The target is a dual specificity protein phosphatase family protein from Micrococcaceae.

Target sequence: MWGRTDALIQHPHDDGVWLGGVGSVARVAELGIDAVVSLCRLGIDDVPAVGAADHATFWVVDSHDAGLNAHPDFVLREAAAAVERYRAKGKTVLLHCVRAESRTPTVAALYGARVVDVSPLEALEDVRRMLPGARPNPQFMRVLGGDSAPAVES

Starting binder: SRYTPEQLAWLVFFRLIGKYGDPEKIRNASEEVRRKVVRAVLDFAGVEYSKELEEKVMKALAPLL

Predicted structure:
């Protein structure tokens, strides 16, 4: 089985960002993580040990069905922006979904693309090296490819 | 601002999901709680507060609940 609830690795482009599955939420205090960006709903047993201001939620369904997510491009990009905002405040961030298979790698790639000034698809290759279960669903792959490069000059 | 009131309402909706843990439960958030979350979202996003913008965001939020 690829992708795991207990997955936890550091982002290839920023070691102040942890990437994980929902089981990683229990390790927030142990690892000194200051802020959490959640891409899934959390059960009563998964409450992160951070204050409310340091927990941002972007609920996204991991599905091939485009009708299950309102505005997936906006939601995923704003989750990456939330990571960026916490990092700009000097906070260590956990970015997680359920299995770190689709949603987490997608947002990690959007964030990494901005950090190292590469395309999201190039950033995803680096994320996959650190998170071998990373396999964004086709809807999210379209978001990653939707960052147009035609206006970029060489 | 580079956000529309509708986009800000979605960001507020997500914060409410984080606070209540369940989309079905966020309807229990009082108007006072919703307005506090609106202000928190504006501050987090770096958007200048105004009463007019808060009211627009509250109006856009209602159909999401």

Every structure and outcome here is a computational prediction, not a laboratory measurement.

Problem: Are the binder changes Gln7Gly and Phe14Asn in helix 1, with Phe44Asp in helix 3, harmful or helpful to the complex?

Solution: Very harmful, by prediction. In the starting design, Gln7 rests on the target's Phe74, Phe14 on its Phe58 and Val75, and Phe44 on its Ala82, Arg85 and Tyr86. The variant cannot be placed reliably. Stripping away so much packing surface is a likely cause, though no single change can be blamed. The starting design remains the incumbent, the best so far.

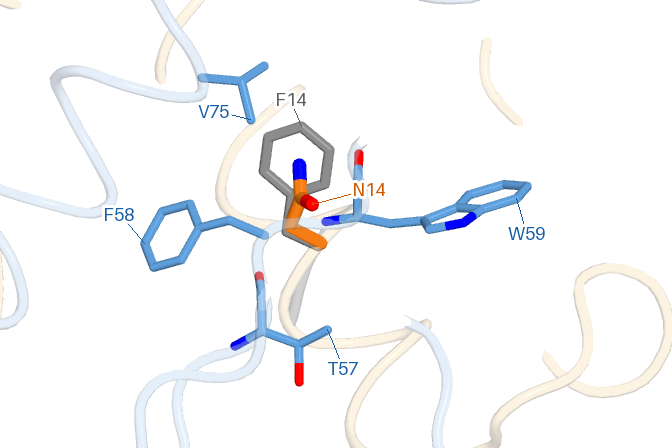
Phe14Asn, laid onto the earlier pose, with the old side chain gray, the new one orange, and target Thr57, Phe58, Trp59 and Val75 blue. Throughout, dashed lines are the polar contacts of just the one model drawn; a bond that most other predictions lack is treated as absent in the text.

Problem: Weaker or stronger: the binder with Asp22Glu in a loop and Ala45Asp in helix 3?

Solution: Weaker, as modelled. Asp22 only grazes the target's Arg41, and Ala45 its Arg85. Acids near arginines might seem promising, but the variant has no dependable pose, and these faint contacts do not explain the loss.

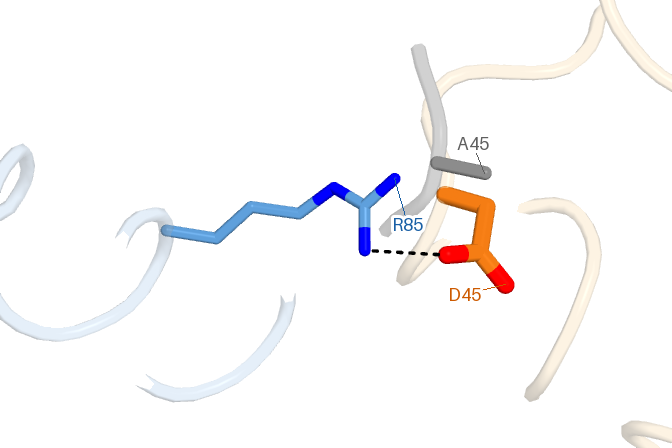
Ala45Asp beside target Arg85.

Problem: Any binding penalty from Leu11Val, Phe14Leu and Arg15Tyr, all in the binder's helix 1?

Solution: Yes, a large predicted penalty. In the incumbent, Leu11 lies against target Phe74 and Glu78, Phe14 against target Phe58 and Val75, and Arg15 against target Ala56. With all three reshaped, the binder's placement becomes uncertain, and their separate effects cannot be told apart.

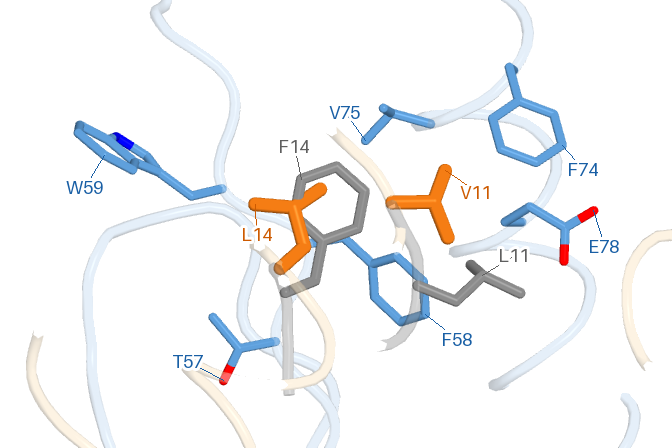
Phe14Leu and Leu11Val with target Phe58, Trp59, Phe74, Val75 and Glu78.

Problem: Does Leu11Phe alone harm or help the complex?

Solution: It is predicted to harm it greatly. The binder's leucine fits against target Phe74 and Glu78, whereas phenylalanine yields no trustworthy arrangement. Both are hydrophobic, so the site probably selects for shape, and a broad, rigid ring may not fit.

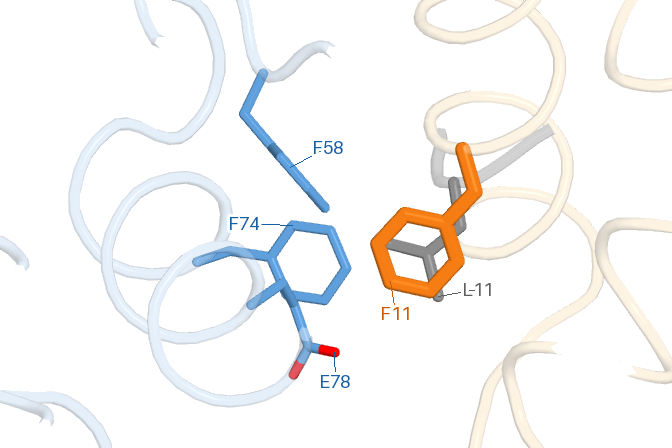
Leu11Phe near target Phe58, Phe74 and Glu78.

Problem: Is the binder weaker or stronger with Leu11Glu?

Solution: Far weaker, by prediction, and it finds no settled position. Glutamate would put a negative charge beside the target's Glu78 and against its nonpolar Phe74. Together with the previous step, this suggests that the site needs both leucine's shape and its oily character.

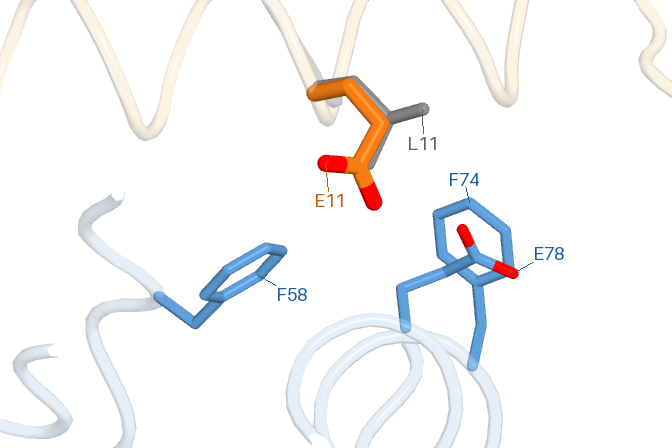
Leu11Glu, laid onto the earlier pose, with target Phe58, Phe74 and Glu78.

Problem: Does Phe14Leu by itself, in the binder's helix 1, carry a binding penalty?

Solution: None; it is a predicted bonus. Leucine keeps the contacts with target Phe58 and Val75 and adds one with target Trp59. A smaller, more flexible side chain may nestle better among these rings. The loss in step 3 therefore seems to involve its other changes. Phe14Leu is carried forward in the new incumbent.

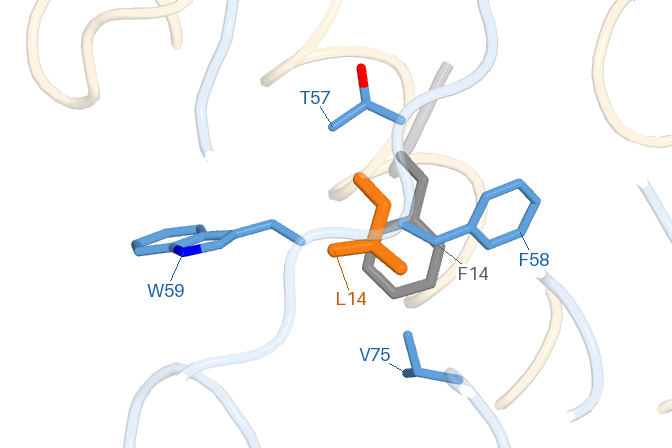
Phe14Leu among target Thr57, Phe58, Trp59 and Val75.

Problem: Are Leu14Ile in the binder's helix 1 and Tyr20Glu in the following loop harmful or helpful?

Solution: Very harmful, as computed. Leu14 sits among target Phe58, Trp59 and Val75, while Tyr20 has no consistent partner on the target. The variant's placement is unresolved. Isoleucine branches closer to the backbone and may spoil the fit, but the new charge in the loop could also matter.

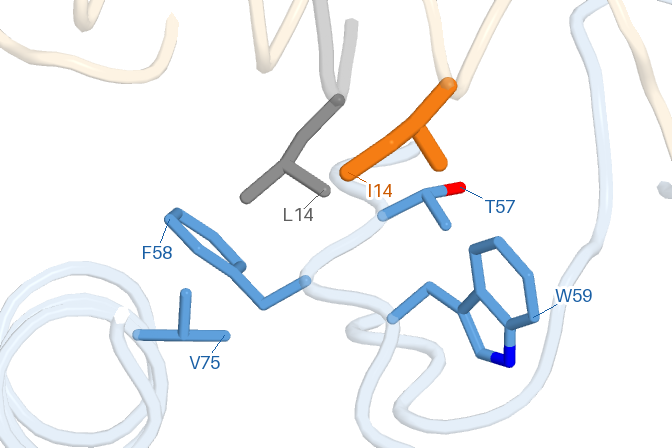
Leu14Ile with target Thr57, Phe58, Trp59 and Val75.

Problem: Weaker or stronger: the binder with Leu11Met and Arg15Lys in helix 1 and Phe44Leu in helix 3?

Solution: Much weaker, the prediction says. In the incumbent, Leu11 meets target Phe58, Phe74 and Glu78, Arg15 brushes target His55, Ala56 and Thr57, and Phe44 leans on target Ala82 and Tyr86. Each change preserves chemical class, yet no convincing complex emerges, which hints that exact shape matters at one or more of these positions.

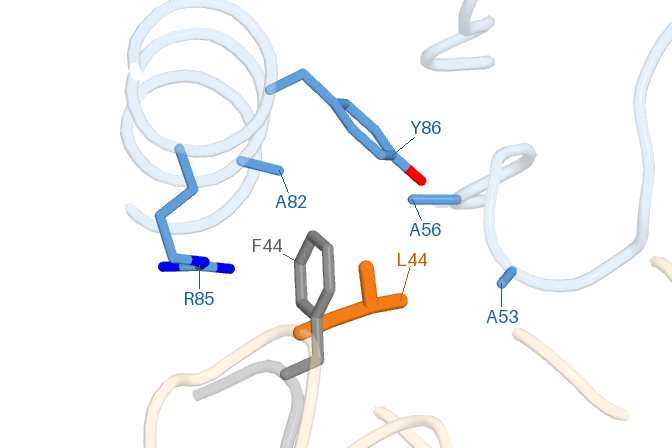
Phe44Leu near target Ala82, Arg85 and Tyr86.

Problem: Any binding penalty from Arg15Leu and Lys19Leu in the binder's helix 1?

Solution: Yes, a heavy one is predicted. Arg15 only skims target residues His55 to Thr57, and Lys19 hardly reaches target Ile44, yet the leucine variant cannot be positioned with confidence. Such light contacts do not account for this. Losing two positive charges may matter, since the target's Asp45 and Asp46 adjoin its Ile44.

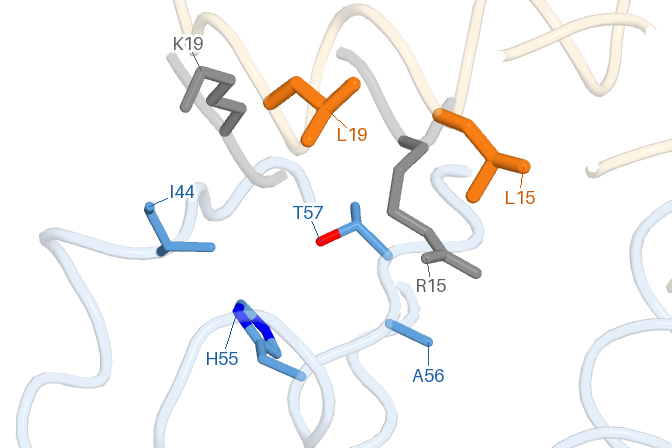
Arg15Leu and Lys19Leu with target Ile44, His55, Ala56 and Thr57.

Problem: Do Leu14Asn and Lys19Tyr, in the same binder helix, harm or help the complex?

Solution: They harm the modelled complex badly, leaving no reliable pose. Asparagine would bring a polar amide into the hydrophobic patch of target Phe58, Trp59 and Val75. That seems costlier than altering Lys19's slight contact with target Ile44, although neither this step nor step 1 tests asparagine alone.

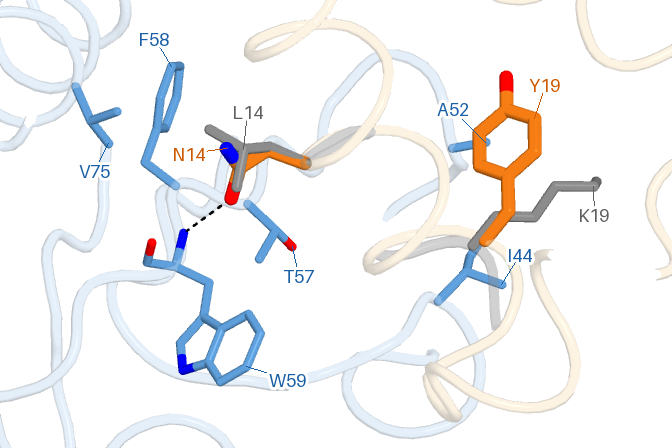
Leu14Asn and Lys19Tyr with target Ile44, Phe58, Trp59 and Val75.

Problem: Is the binder weaker or stronger with Trp10Ile and Phe13Gln in helix 1 and Ala45Tyr in helix 3?

Solution: Stronger, by prediction. The incumbent's Trp10 only brushes target Ala70 and Val75, whereas Ile10 settles against target His71 and Phe74. Binder position 13 has no steady contact before or after. Ala45 grazes target Arg85, and Tyr45 extends that light touch to target Phe58 and Glu78.

Elsewhere, the binder's Ile17 gains contact with target Thr57, its Leu11 leaves target Phe58, and its Phe44 leaves target Ala82 and Tyr86. The compact isoleucine's closer fit is a plausible source of the gain, but it is not tested alone. All three changes join the incumbent.

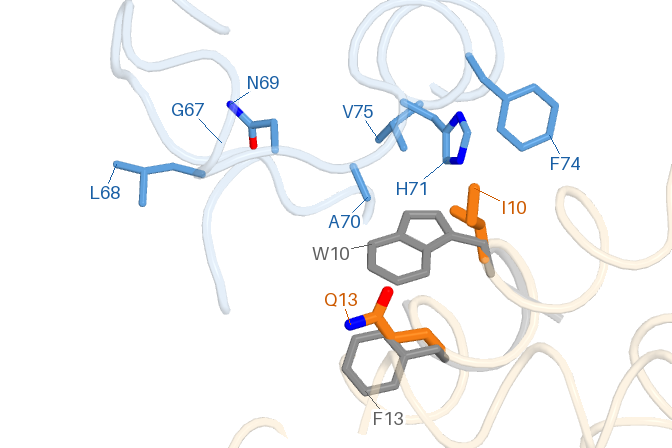
Trp10Ile and Phe13Gln with target Ala70, His71, Phe74 and Val75.

Problem: Is there a binding penalty for Gln7Phe and Ile17Asn in the binder's helix 1, with Pro23Val in helix 2?

Solution: Yes, a severe computed penalty. Beforehand, Gln7 lies on target Phe74, Ile17 on target Arg41, Thr57 and Trp59, and Pro23 on target Arg41. Afterwards, no clear binding position remains. Asparagine may cover the tryptophan poorly, and losing proline may loosen helix 2, but the effects are entangled.

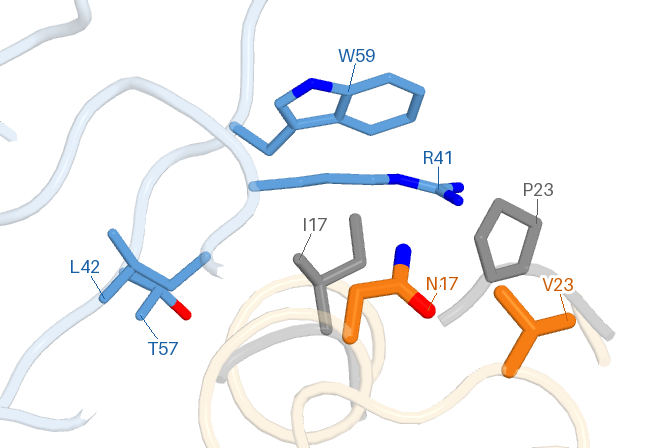
Ile17Asn and Pro23Val with target Arg41, Leu42, Thr57 and Trp59.

Problem: Weaker or stronger: the binder with Gly21Pro in the loop after helix 1 and Ile26Thr in helix 2?

Solution: Stronger, as modelled. Pro21 keeps glycine's backbone hydrogen bond to target Arg41 and adds packing against target Leu42 and Gly43; its ring may also steady the loop. Where Ile26 scarcely meets target Arg41, threonine, with its hydroxyl group, forms a hydrogen bond. The binder's Ile17 gives up its contact with target Thr57. Either change or both could supply the gain, and both enter the incumbent.

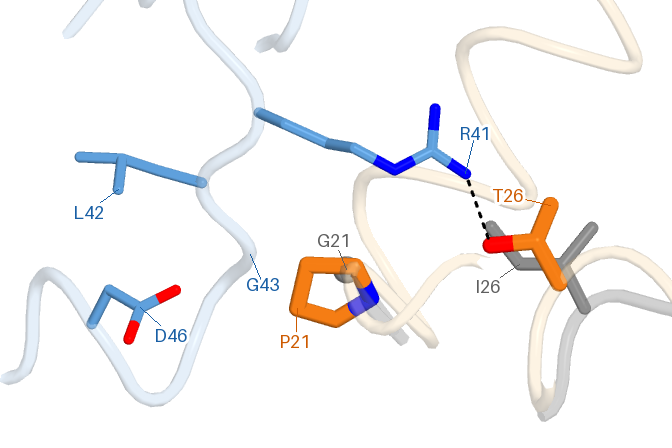
Gly21Pro and Ile26Thr with target Arg41, Leu42, Gly43 and Asp46.

Problem: Any binding penalty from Gly18Val in the binder's helix 1 and Pro21Asn in its loop?

Solution: Yes, a large one is predicted, despite several new contacts. Val18 retains the backbone-to-backbone hydrogen bond with target Ile44 and presses on target Ala56 and Thr57. Asn21 stays against target Gly43 and hydrogen bonds to target Asp46, while the binder's Arg15 bonds to the backbone of target Ala52 and His55.

However, position 21 loses its hold on target Arg41 and Leu42, and the binder's Leu14 parts from target Val75. Valine may wedge the helix away where glycine allows a close approach. The added contacts apparently cannot replace those lost.

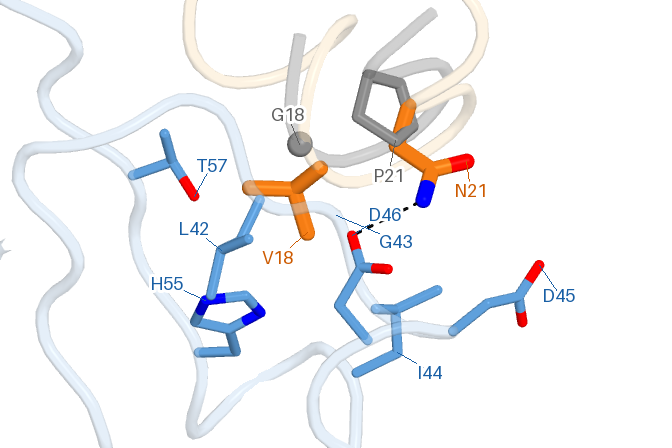
Pro21Asn and Gly18Val with target Leu42, Gly43, Ile44, Asp46 and Thr57.

Problem: Are Tyr3His near the binder's N terminus, Ile10Tyr in helix 1 and Pro21Tyr in the loop harmful or helpful?

Solution: Very harmful, by prediction. His3 preserves tyrosine's packing on target Phe74 and Glu78 and its hydrogen bond to the latter. Tyr10 keeps target His71 and Phe74 and adds Val75, and helix 1 also picks up contacts with target Ala56, Thr57 and Phe58.

Tyr21, though, holds only target Leu42, losing Gly43 and the bond to Arg41. The hydrogen bonds from binder Gly18 to target Ile44 and from binder Thr26 to target Arg41 vanish too. This points to a disturbed grip on the target's loop, without isolating the change responsible.

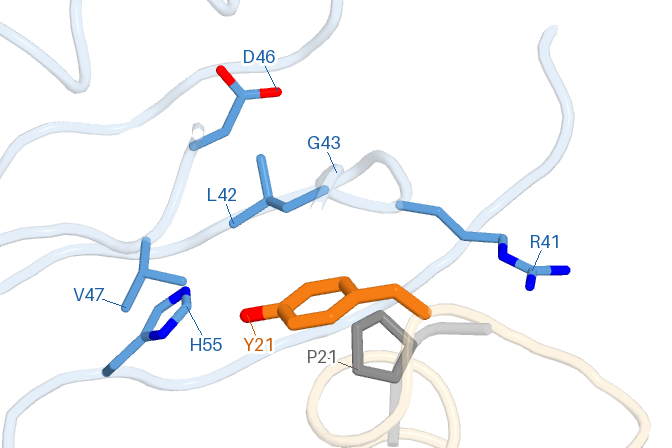
Pro21Tyr with target Arg41, Leu42, Gly43 and Asp46.

Problem: Does the binder's loop change Pro21Ala, on its own, harm or help the complex?

Solution: It harms the predicted complex. Alanine keeps the backbone hydrogen bond to target Arg41 and the packing on target Leu42, but no longer covers target Gly43. Proline itself thus contributes, probably through its ring's extra surface or its stiffer backbone, and it stays.

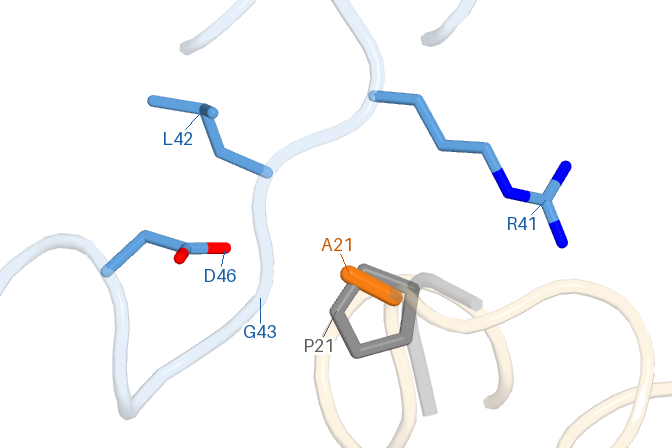
Pro21Ala beside target Arg41, Leu42, Gly43 and Asp46.

The best design overall is the incumbent from step 13, carrying Trp10Ile, Phe13Gln, Phe14Leu, Gly21Pro, Ile26Thr and Ala45Tyr. It is predicted to bind far better than the starting design, with a confidently modelled interface.

Final binder: SRYTPEQLAILVQLRLIGKYPDPEKTRNASEEVRRKVVRAVLDFYGVEYSKELEEKVMKALAPLL

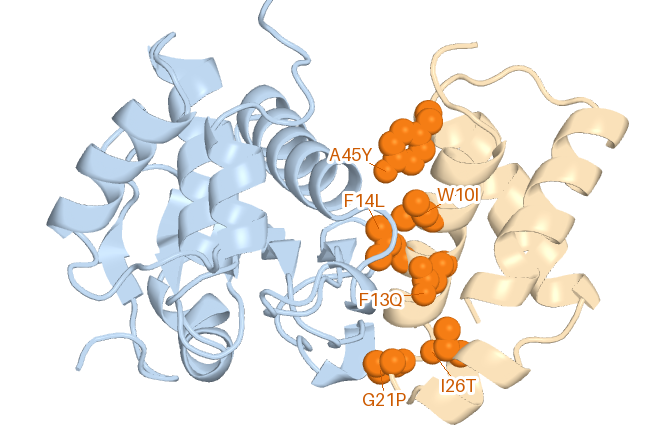
The whole final complex, with the target pale blue, the binder pale orange, and side chains that differ from the start as orange spheres.

The predictions favor a binder that engages two neighboring areas of this target. On the aromatic surface formed by target Phe58, Trp59, His71 and Phe74, they favor medium-sized aliphatic side chains from helix 1: Ile10, Leu11, Leu14 and Ile17. The binder's Tyr3 and Gln7 help cover target Phe74, with Tyr3 also hydrogen bonding to target Glu78, and its Phe44 rests on target Arg85.

Along the target loop from Arg41 to Ile44, they favor a close fit secured by hydrogen bonds. The binder supplies a tiny Gly18 bonded to target Ile44, a rigid Pro21 over target Leu42 and Gly43, and Pro23 and a small polar Thr26 at target Arg41.

They disfavor phenylalanine or glutamate at binder position 11 and alanine at 21. On the less direct evidence of combined changes, they also discourage polar residues at 14 or 17, bulk at 18, and replacing Arg15 or Phe44. New contacts are a poor trade when they cost the hydrogen bonds to the target's loop.